Designing a nanobody against a Staphylococcus tail assembly chaperone

The target is a tail assembly chaperone from Staphylococcus, or possibly one domain of it. The site spans several helices and adjoining loops, mixing hydrophobic and polar side chains. All structures and outcomes here are computed, not measured.

Target sequence: MEIKFNGKEYELSFGFKFMNDIDKKLGMEMNQLTMGQGISMLVPNLQEANPVAIGHTILAATSHHKKAPKTDEEISEVLDQVAEEQGYESFAEDVLKELGKRSMTQSLVPKEYRQAKKAAEKK

Starting nanobody: QVQLVESGGGLVQVGGSLRLSCVVSGSFSSLYILGWYRQAPGKRREMVADIFSSSNIRYAGSVKGRFTISRDNAKKTSYLQMNNVKPEDTGVYYCRLLSIFDYWGQGTQVTVSS

Co-folded model of the target and the binder:
Amino acid sequence: MEIKFNGKEYELSFGFKFMNDIDKKLGMEMNQLTMGQGISMLVPNLQEANPVAIGHTILAATSHHKKAPKTDEEISEVLDQVAEEQGYESFAEDVLKELGKRSMTQSLVPKEYRQAKKAAEKK
Amino acid sequence: QVQLVESGGGLVQVGGSLRLSCVVSGSFSSLYILGWYRQAPGKRREMVADIFSSSNIRYAGSVKGRFTISRDNAKKTSYLQMNNVKPEDTGVYYCRLLSIFDYWGQGTQVTVSS
């Protein structure tokens, strides 16, 4: 999934850097990383389509791009565009589904967003 | 410029109550989380409570059921009601405003005496 900023599309990344950035900011202890604490706080707020939660998601999910939005004003611009083009509820649902696809985060979202892993036939 | 000013700290007896206030002033976006953190000497600063909205509040396990965070958006003020305080609640309490940037108050001392 992508966002648009300054005439360019930025793909959202929900990998380890995303998790680390969210857990660092929203974790319960400063300077101590506990895997998934920040993500666990983010998820209920995404389910309510809270713009603050969506904004932090975008910031963390695009932080690997040099020219991605970084300031309150820039994120607010992107949020206005998300609201106009897709709506916060639809966008937040897509984020939850992306988290449900990944083995590192699927246990942190409600079961309705999880994607069952395809069984692999191996010898 | 964003400024956070805590008040209401002081000495409180074990089992007593104390209410902390944090007034937020300055110009900032509406995209923010309000929180209270605390730090005891020699320990890391830890989250006590934070609030996205009236329906999305998080508490540290050690304070749940005893402390209540609230906000008054008209006054741009965050409150931490501390009830049934314990010696382990002693520390410096910090107000936090988390937008895309992190803003912290100067801290207010809470001391629980037996």

Numbering runs sequentially along each chain, without an antibody scheme. Each design modifies the template, the best nanobody so far. Swapped residues belong to the nanobody, and the partners they touch belong to the target.

1. Problem: Leu31 in CDR1 packs against the target's Pro51, Val52, Ser76 and Leu79. Is predicted binding lower or higher with methionine in its place? Solution: Neither; it is essentially the same, so the template stays. Methionine keeps only Pro51 and Val52, and the nanobody's Ile100 loses Thr71. Another flexible hydrophobic side chain apparently serves about as well.

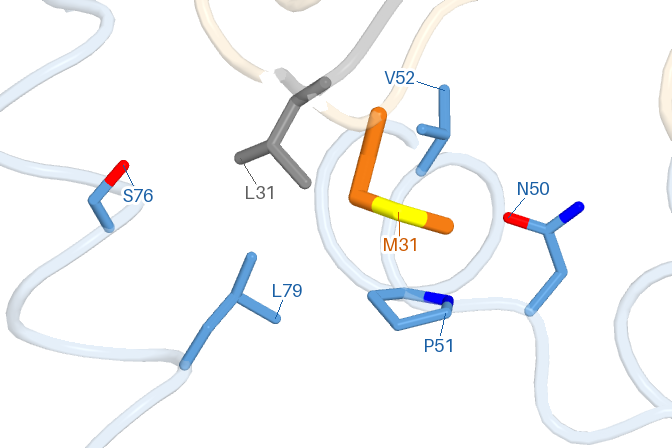
Methionine (orange) in place of Leu31 (gray), with target residues, including Pro51, Val52 and Leu79, in blue. Only one of the repeated predictions is pictured each time, with dashes for its possible hydrogen bonds; the text follows the consensus of the predictions, so the two can differ.

2. Problem: Tyr32 in CDR1 grazes Val52. Ile100 in CDR3 rests on Leu59, Thr71, Asp72 and Ile75, its backbone hydrogen-bonding to Lys25 and Asp72. How does a design with valine in place of Tyr32 and glycine in place of Ile100 compare? Solution: It probably underperforms the template. No reliable pose emerges. Glycine removes a well-packed side chain and may loosen the loop, though valine could also contribute.

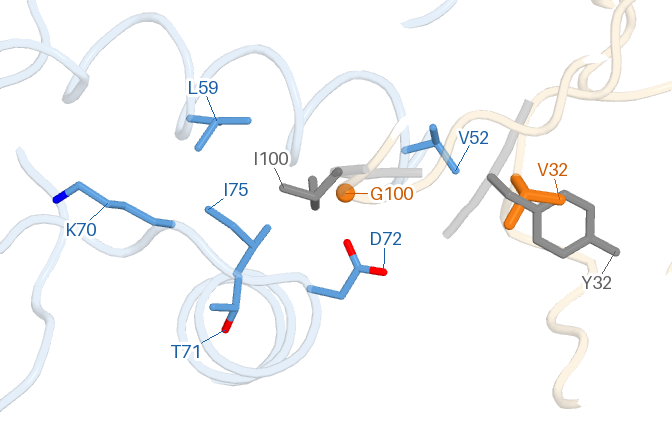
Gly100 and Val32 overlaid on the template's pose, near target Val52, Leu59, Asp72 and Ile75.

3. Problem: Ser55 in CDR2 only brushes Glu48, while Ile100 sits against Asp72 and its neighbors. Are arginine in place of Ser55 and threonine in place of Ile100 likely to strengthen binding? Solution: Yes, the predicted gain is large, and this becomes the template. Thr100 keeps isoleucine's packing partners and adds Lys70. It gives up the Lys25 bond but hydrogen-bonds to the Lys70 backbone and to Asp72's backbone and side chain. Arg55 still hardly reaches Glu48. Threonine's hydroxyl plausibly suits this partly polar spot, but neither swap is tested alone.

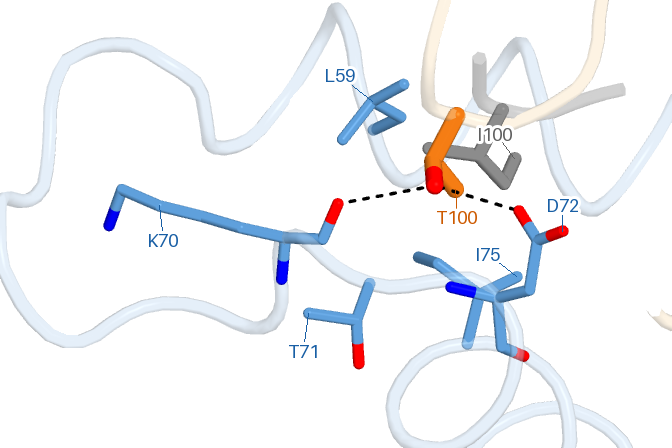
Threonine in place of Ile100, among target Leu59, Lys70, Thr71, Asp72 and Ile75.

4. Problem: Leu31 now rests on Pro51 and Val52, and Tyr32 skims Val52. What is the predicted effect of valine in place of Leu31 and arginine in place of Tyr32? Solution: Negative. The drop is large, with no dependable pose. Valine may be too short for this hydrophobic patch, or arginine's charge unwelcome beside it.

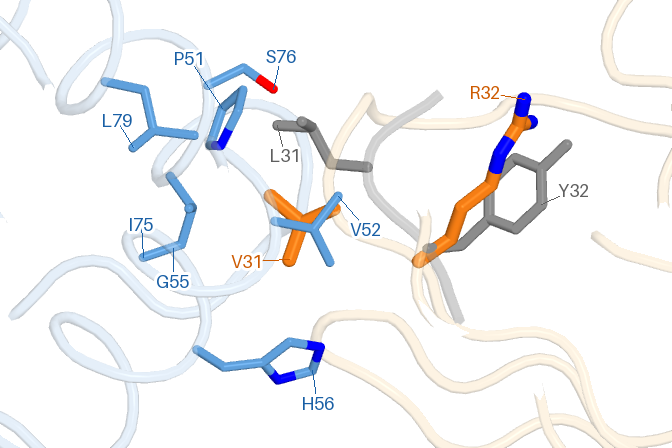
Val31 and Arg32 near target Pro51, Val52, His56 and Leu79.

5. Problem: Leu31 covers Pro51 and Val52, and Arg96 in CDR3 hydrogen-bonds to the Lys25 backbone. Is binding lost with glutamate in place of Leu31 and lysine in place of Arg96? Solution: Yes, predicted binding declines sharply, and placement becomes uncertain. Glutamate would press a charge against nonpolar surface, while the shorter lysine may miss the backbone bond.

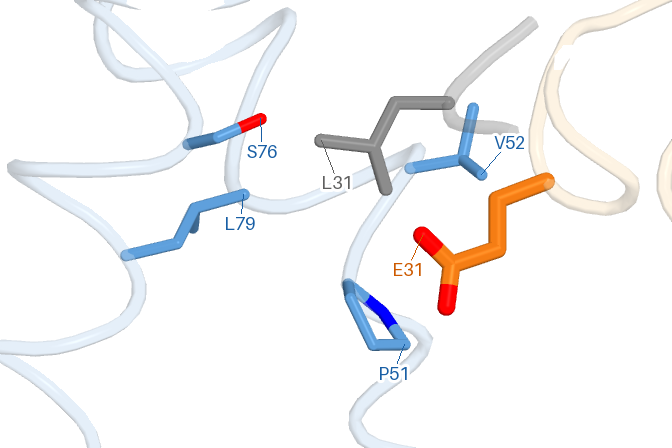
Glu31 overlaid on the template's pose, beside target Pro51, Val52, Ser76 and Leu79.

6. Problem: Phe52 in CDR2 contacts Met41, Asn45, Asn50, Val52 and Ala53, and Leu98 in CDR3 lies against Lys25 and His56. Is predicted binding lower or higher with leucine in place of Phe52 and valine in place of Leu98? Solution: Much lower. The model settles on no convincing pose. Both swaps shrink hydrophobic side chains, so either may leave a gap.

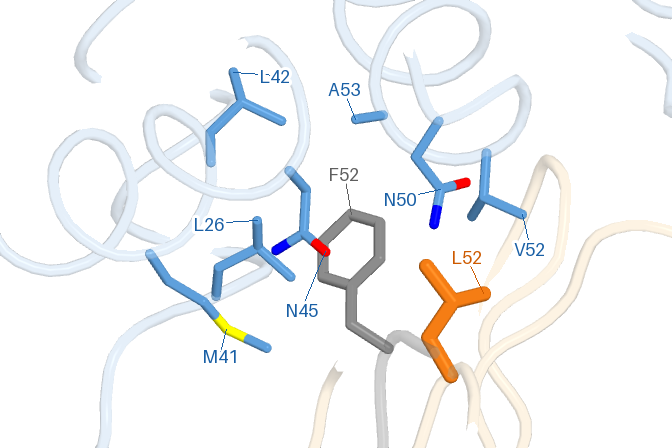
Leu52 overlaid on the template's pose, near target Met41, Asn45, Val52 and Ala53.

7. Problem: Tyr32 makes little contact, while Asn56 in CDR2 hydrogen-bonds to Asn45 and Glu48. How do phenylalanine in place of Tyr32 and glutamate in place of Asn56 fare? Solution: The design probably falls far short of the template, and its pose is unresolved. Glutamate cannot donate side-chain hydrogen bonds and may repel Glu48, although losing the tyrosine hydroxyl could matter too.

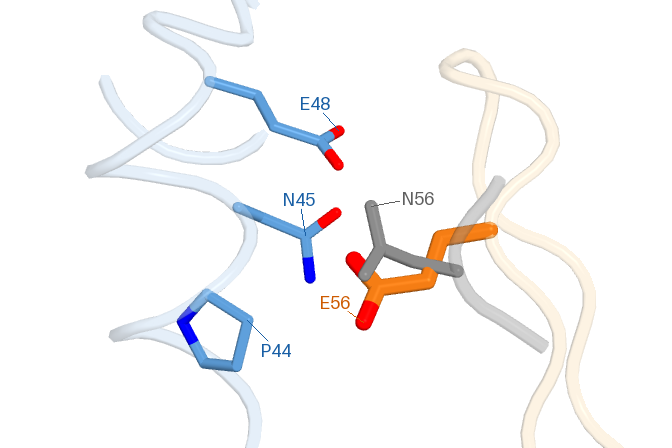
Glu56 overlaid on the template's pose, facing target Pro44, Asn45 and Glu48.

8. Problem: Ile33 in CDR1 packs against Val52, and Thr100 bonds to Lys70 and Asp72. Are tyrosine in place of Ile33 and phenylalanine in place of Thr100 likely to strengthen binding? Solution: No, they probably weaken it greatly. No trustworthy pose appears. Either ring could crowd the interface, and phenylalanine lacks threonine's hydroxyl.

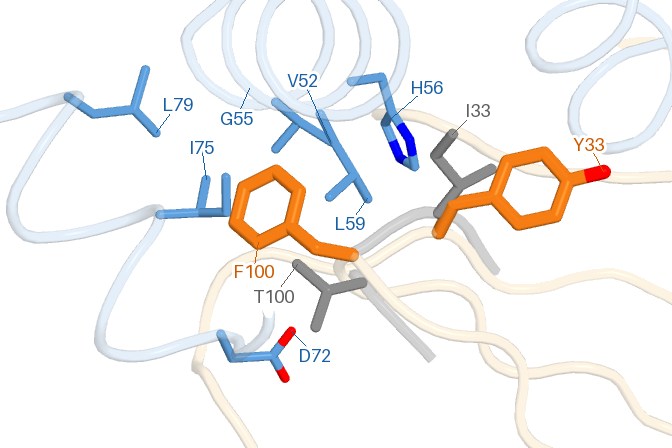
Phe100 and Tyr33 near target Val52, His56, Leu59, Asp72 and Ile75.

9. Problem: Ile33 has Val52 as its packing partner. What is the predicted effect of phenylalanine in its place? Solution: Negative. This swap alone brings a steep fall and leaves the pose in doubt. Both side chains are hydrophobic, so shape is the likely cause: the space seems too tight for a ring.

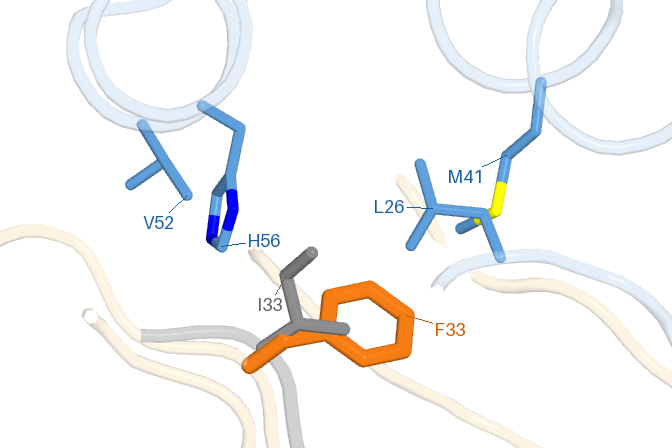
Phe33 overlaid on the template's pose, among target Leu26, Met41, Val52 and His56.

10. Problem: Phe52 nestles by Met41 and Ala53, and Thr100 by Lys70 and Asp72. Is binding lost with tyrosine in place of Phe52 and glutamine in place of Thr100? Solution: Yes, predicted binding drops heavily, without a credible pose. Tyrosine's hydroxyl may not fit, or glutamine may be too long to reproduce threonine's bonds.

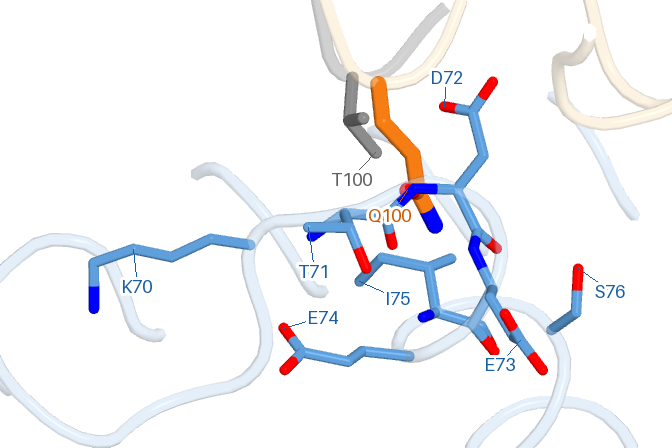
Gln100 overlaid on the template's pose, beside target Lys70, Thr71, Asp72 and Ile75.

11. Problem: Ser30 in CDR1 barely meets Val52, and Ser99 in CDR3 hydrogen-bonds to Asp72. Is predicted binding lower or higher with aspartate in place of Ser30 and threonine in place of Ser99? Solution: Neither, so the template stays. Asp30 forms a salt bridge with Lys25, and Thr99 bonds to Glu29 and Asn50 instead of Asp72. The nanobody's Asn56 loses its bonds to Asn45 and Glu48. The pose seems to shift, with gains offsetting losses.

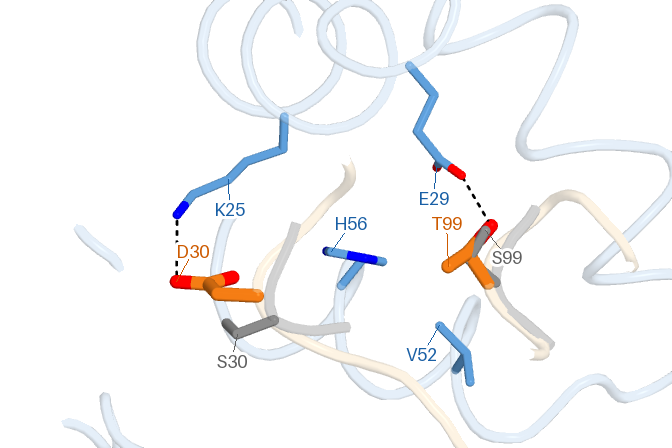
Thr99 and Asp30 near target Lys25 and Glu29, with the template overlaid on the new pose.

12. Problem: Ile33 leans on Val52, and Thr100 both packs and hydrogen-bonds around Asp72. How do tyrosine in place of Ile33 and valine in place of Thr100 compare with the template? Solution: They probably underperform it badly. Tyr33 trades Val52 for Leu26. Val100 loses Leu59 and Lys70, and hydrogen-bonds to Asp72 only through its own backbone. The nanobody's Phe52 gains Leu26 and its Ser99 bonds to His56, but its Arg45 loses a backbone bond to Met30. The missing hydroxyl may matter, yet design 9 suggests a ring at position 33 could suffice.

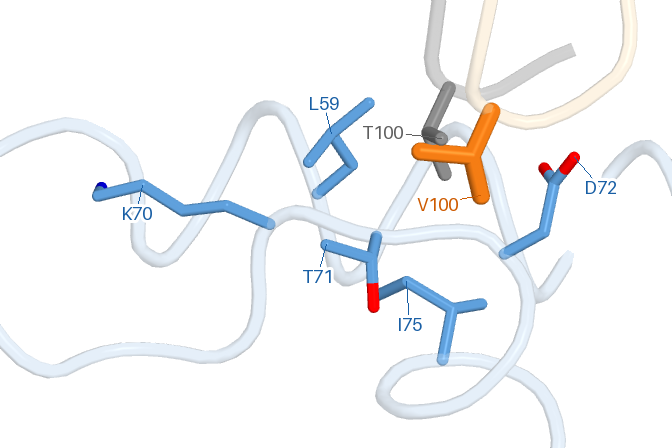
Valine in place of Thr100, among target Leu59, Lys70, Thr71, Asp72 and Ile75.

13. Problem: Ser30 lies just within reach of Val52. Is glycine in its place likely to strengthen binding? Solution: No, it is probably neutral, and the template stands. Glycine's contact is equally marginal, suggesting this side chain contributes little.

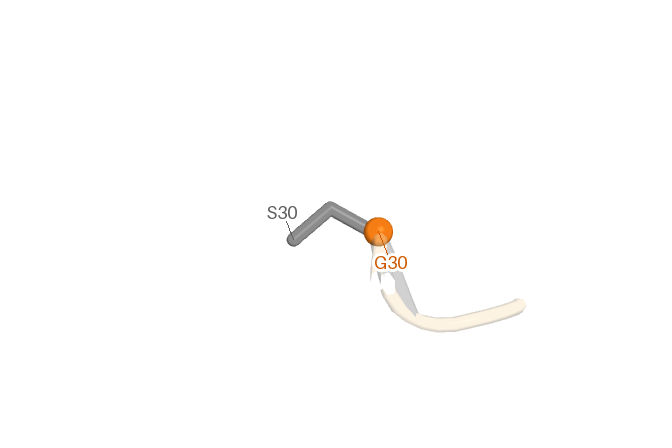
Glycine in place of Ser30, with no target residue near enough to draw.

14. Problem: Asp50 in CDR2 only grazes Met41. What is the predicted effect of leucine in its place? Solution: Negative. The loss is large, and no clear pose forms. Target contacts do not explain this; aspartate may support the nanobody's own structure.

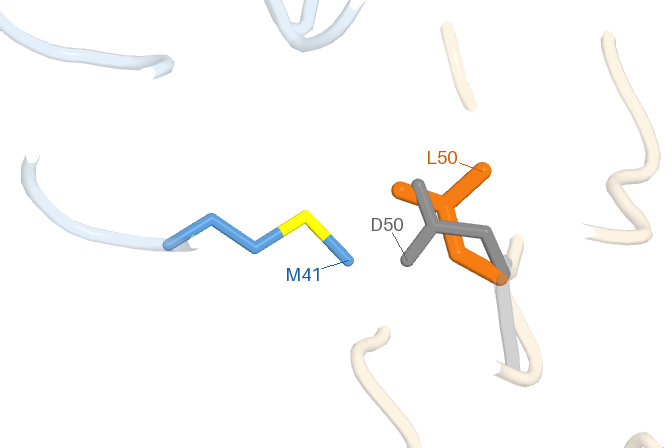
Leu50 overlaid on the template's pose, near target Met41.

15. Problem: Phe101 in CDR3 packs against Thr71. Is binding lost with threonine in its place? Solution: No, predicted binding improves, and this becomes the template. Thr101 scarcely touches Asp72, while the nanobody's Phe52 gains Leu26. Removing a bulky ring beside a polar loop may let the nanobody seat better, though the contacts offer only a hint.

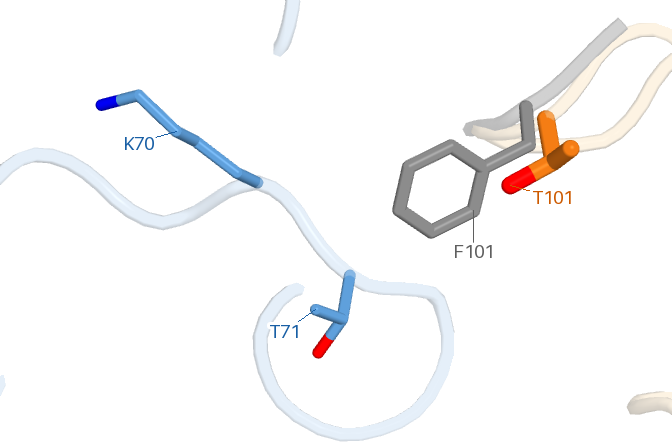
Threonine in place of Phe101, beside target Lys70 and Thr71.

16. Problem: Phe52 now touches Leu26, Met41, Asn45, Val52 and Ala53, and Arg96 still bonds to the Lys25 backbone. Is predicted binding lower or higher with leucine in place of Phe52 and phenylalanine in place of Arg96? Solution: Far lower, with no reliable placement. Leucine may underfill the site, and phenylalanine cannot supply arginine's hydrogen bond. Either could be responsible.

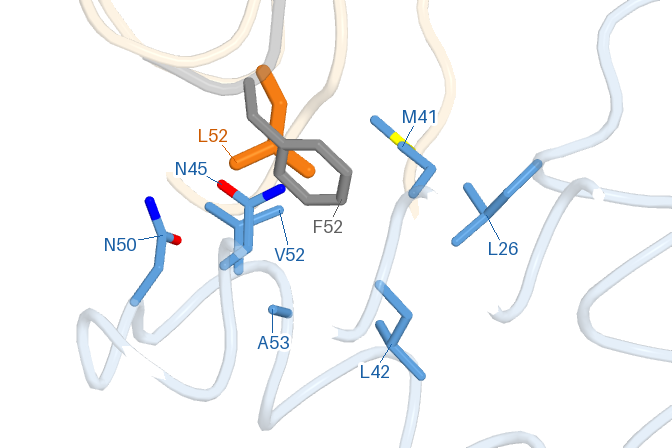
Leucine in place of Phe52, among target Leu26, Met41, Asn45, Val52 and Ala53.

The best overall is design 15, carrying Arg55, Thr100 and Thr101. It is predicted to bind far better than the starting nanobody, with moderate confidence in the modelled interface.

Final nanobody: QVQLVESGGGLVQVGGSLRLSCVVSGSFSSLYILGWYRQAPGKRREMVADIFSSRNIRYAGSVKGRFTISRDNAKKTSYLQMNNVKPEDTGVYYCRLLSTTDYWGQGTQVTVSS

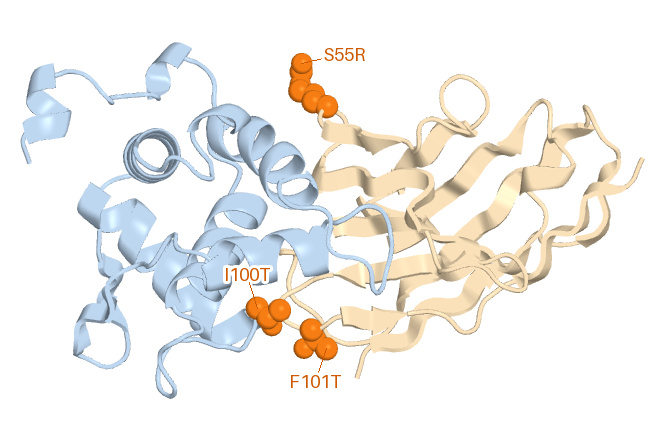
The final complex, with the target pale blue, the nanobody pale orange and the changed side chains as orange spheres.

What does this target want? The predictions favor hydrophobic cover around its Val52: leucine or methionine at nanobody position 31, isoleucine at 33 and phenylalanine at 52. In CDR3, they favor a small hydroxyl-bearing residue at 100, bonding to the target's Lys70 and Asp72, and threonine over phenylalanine at 101.

The best model also pairs the nanobody's Arg96 and Leu98 with the target's Lys25, and its Asn56 with the target's Asn45 and Glu48. Framework residues Tyr37, Arg45, Met47 and Trp104, never varied, hold the target's loop at Met28 and Met30. Nanobody position 30 appears tolerant.

The clearest things to avoid in the nanobody are an aromatic ring at 33 and leucine at 50. Paired swaps also caution, less conclusively, against acids at 31 or 56, glycine or large side chains at 100, and replacing Tyr32, Phe52 or Arg96.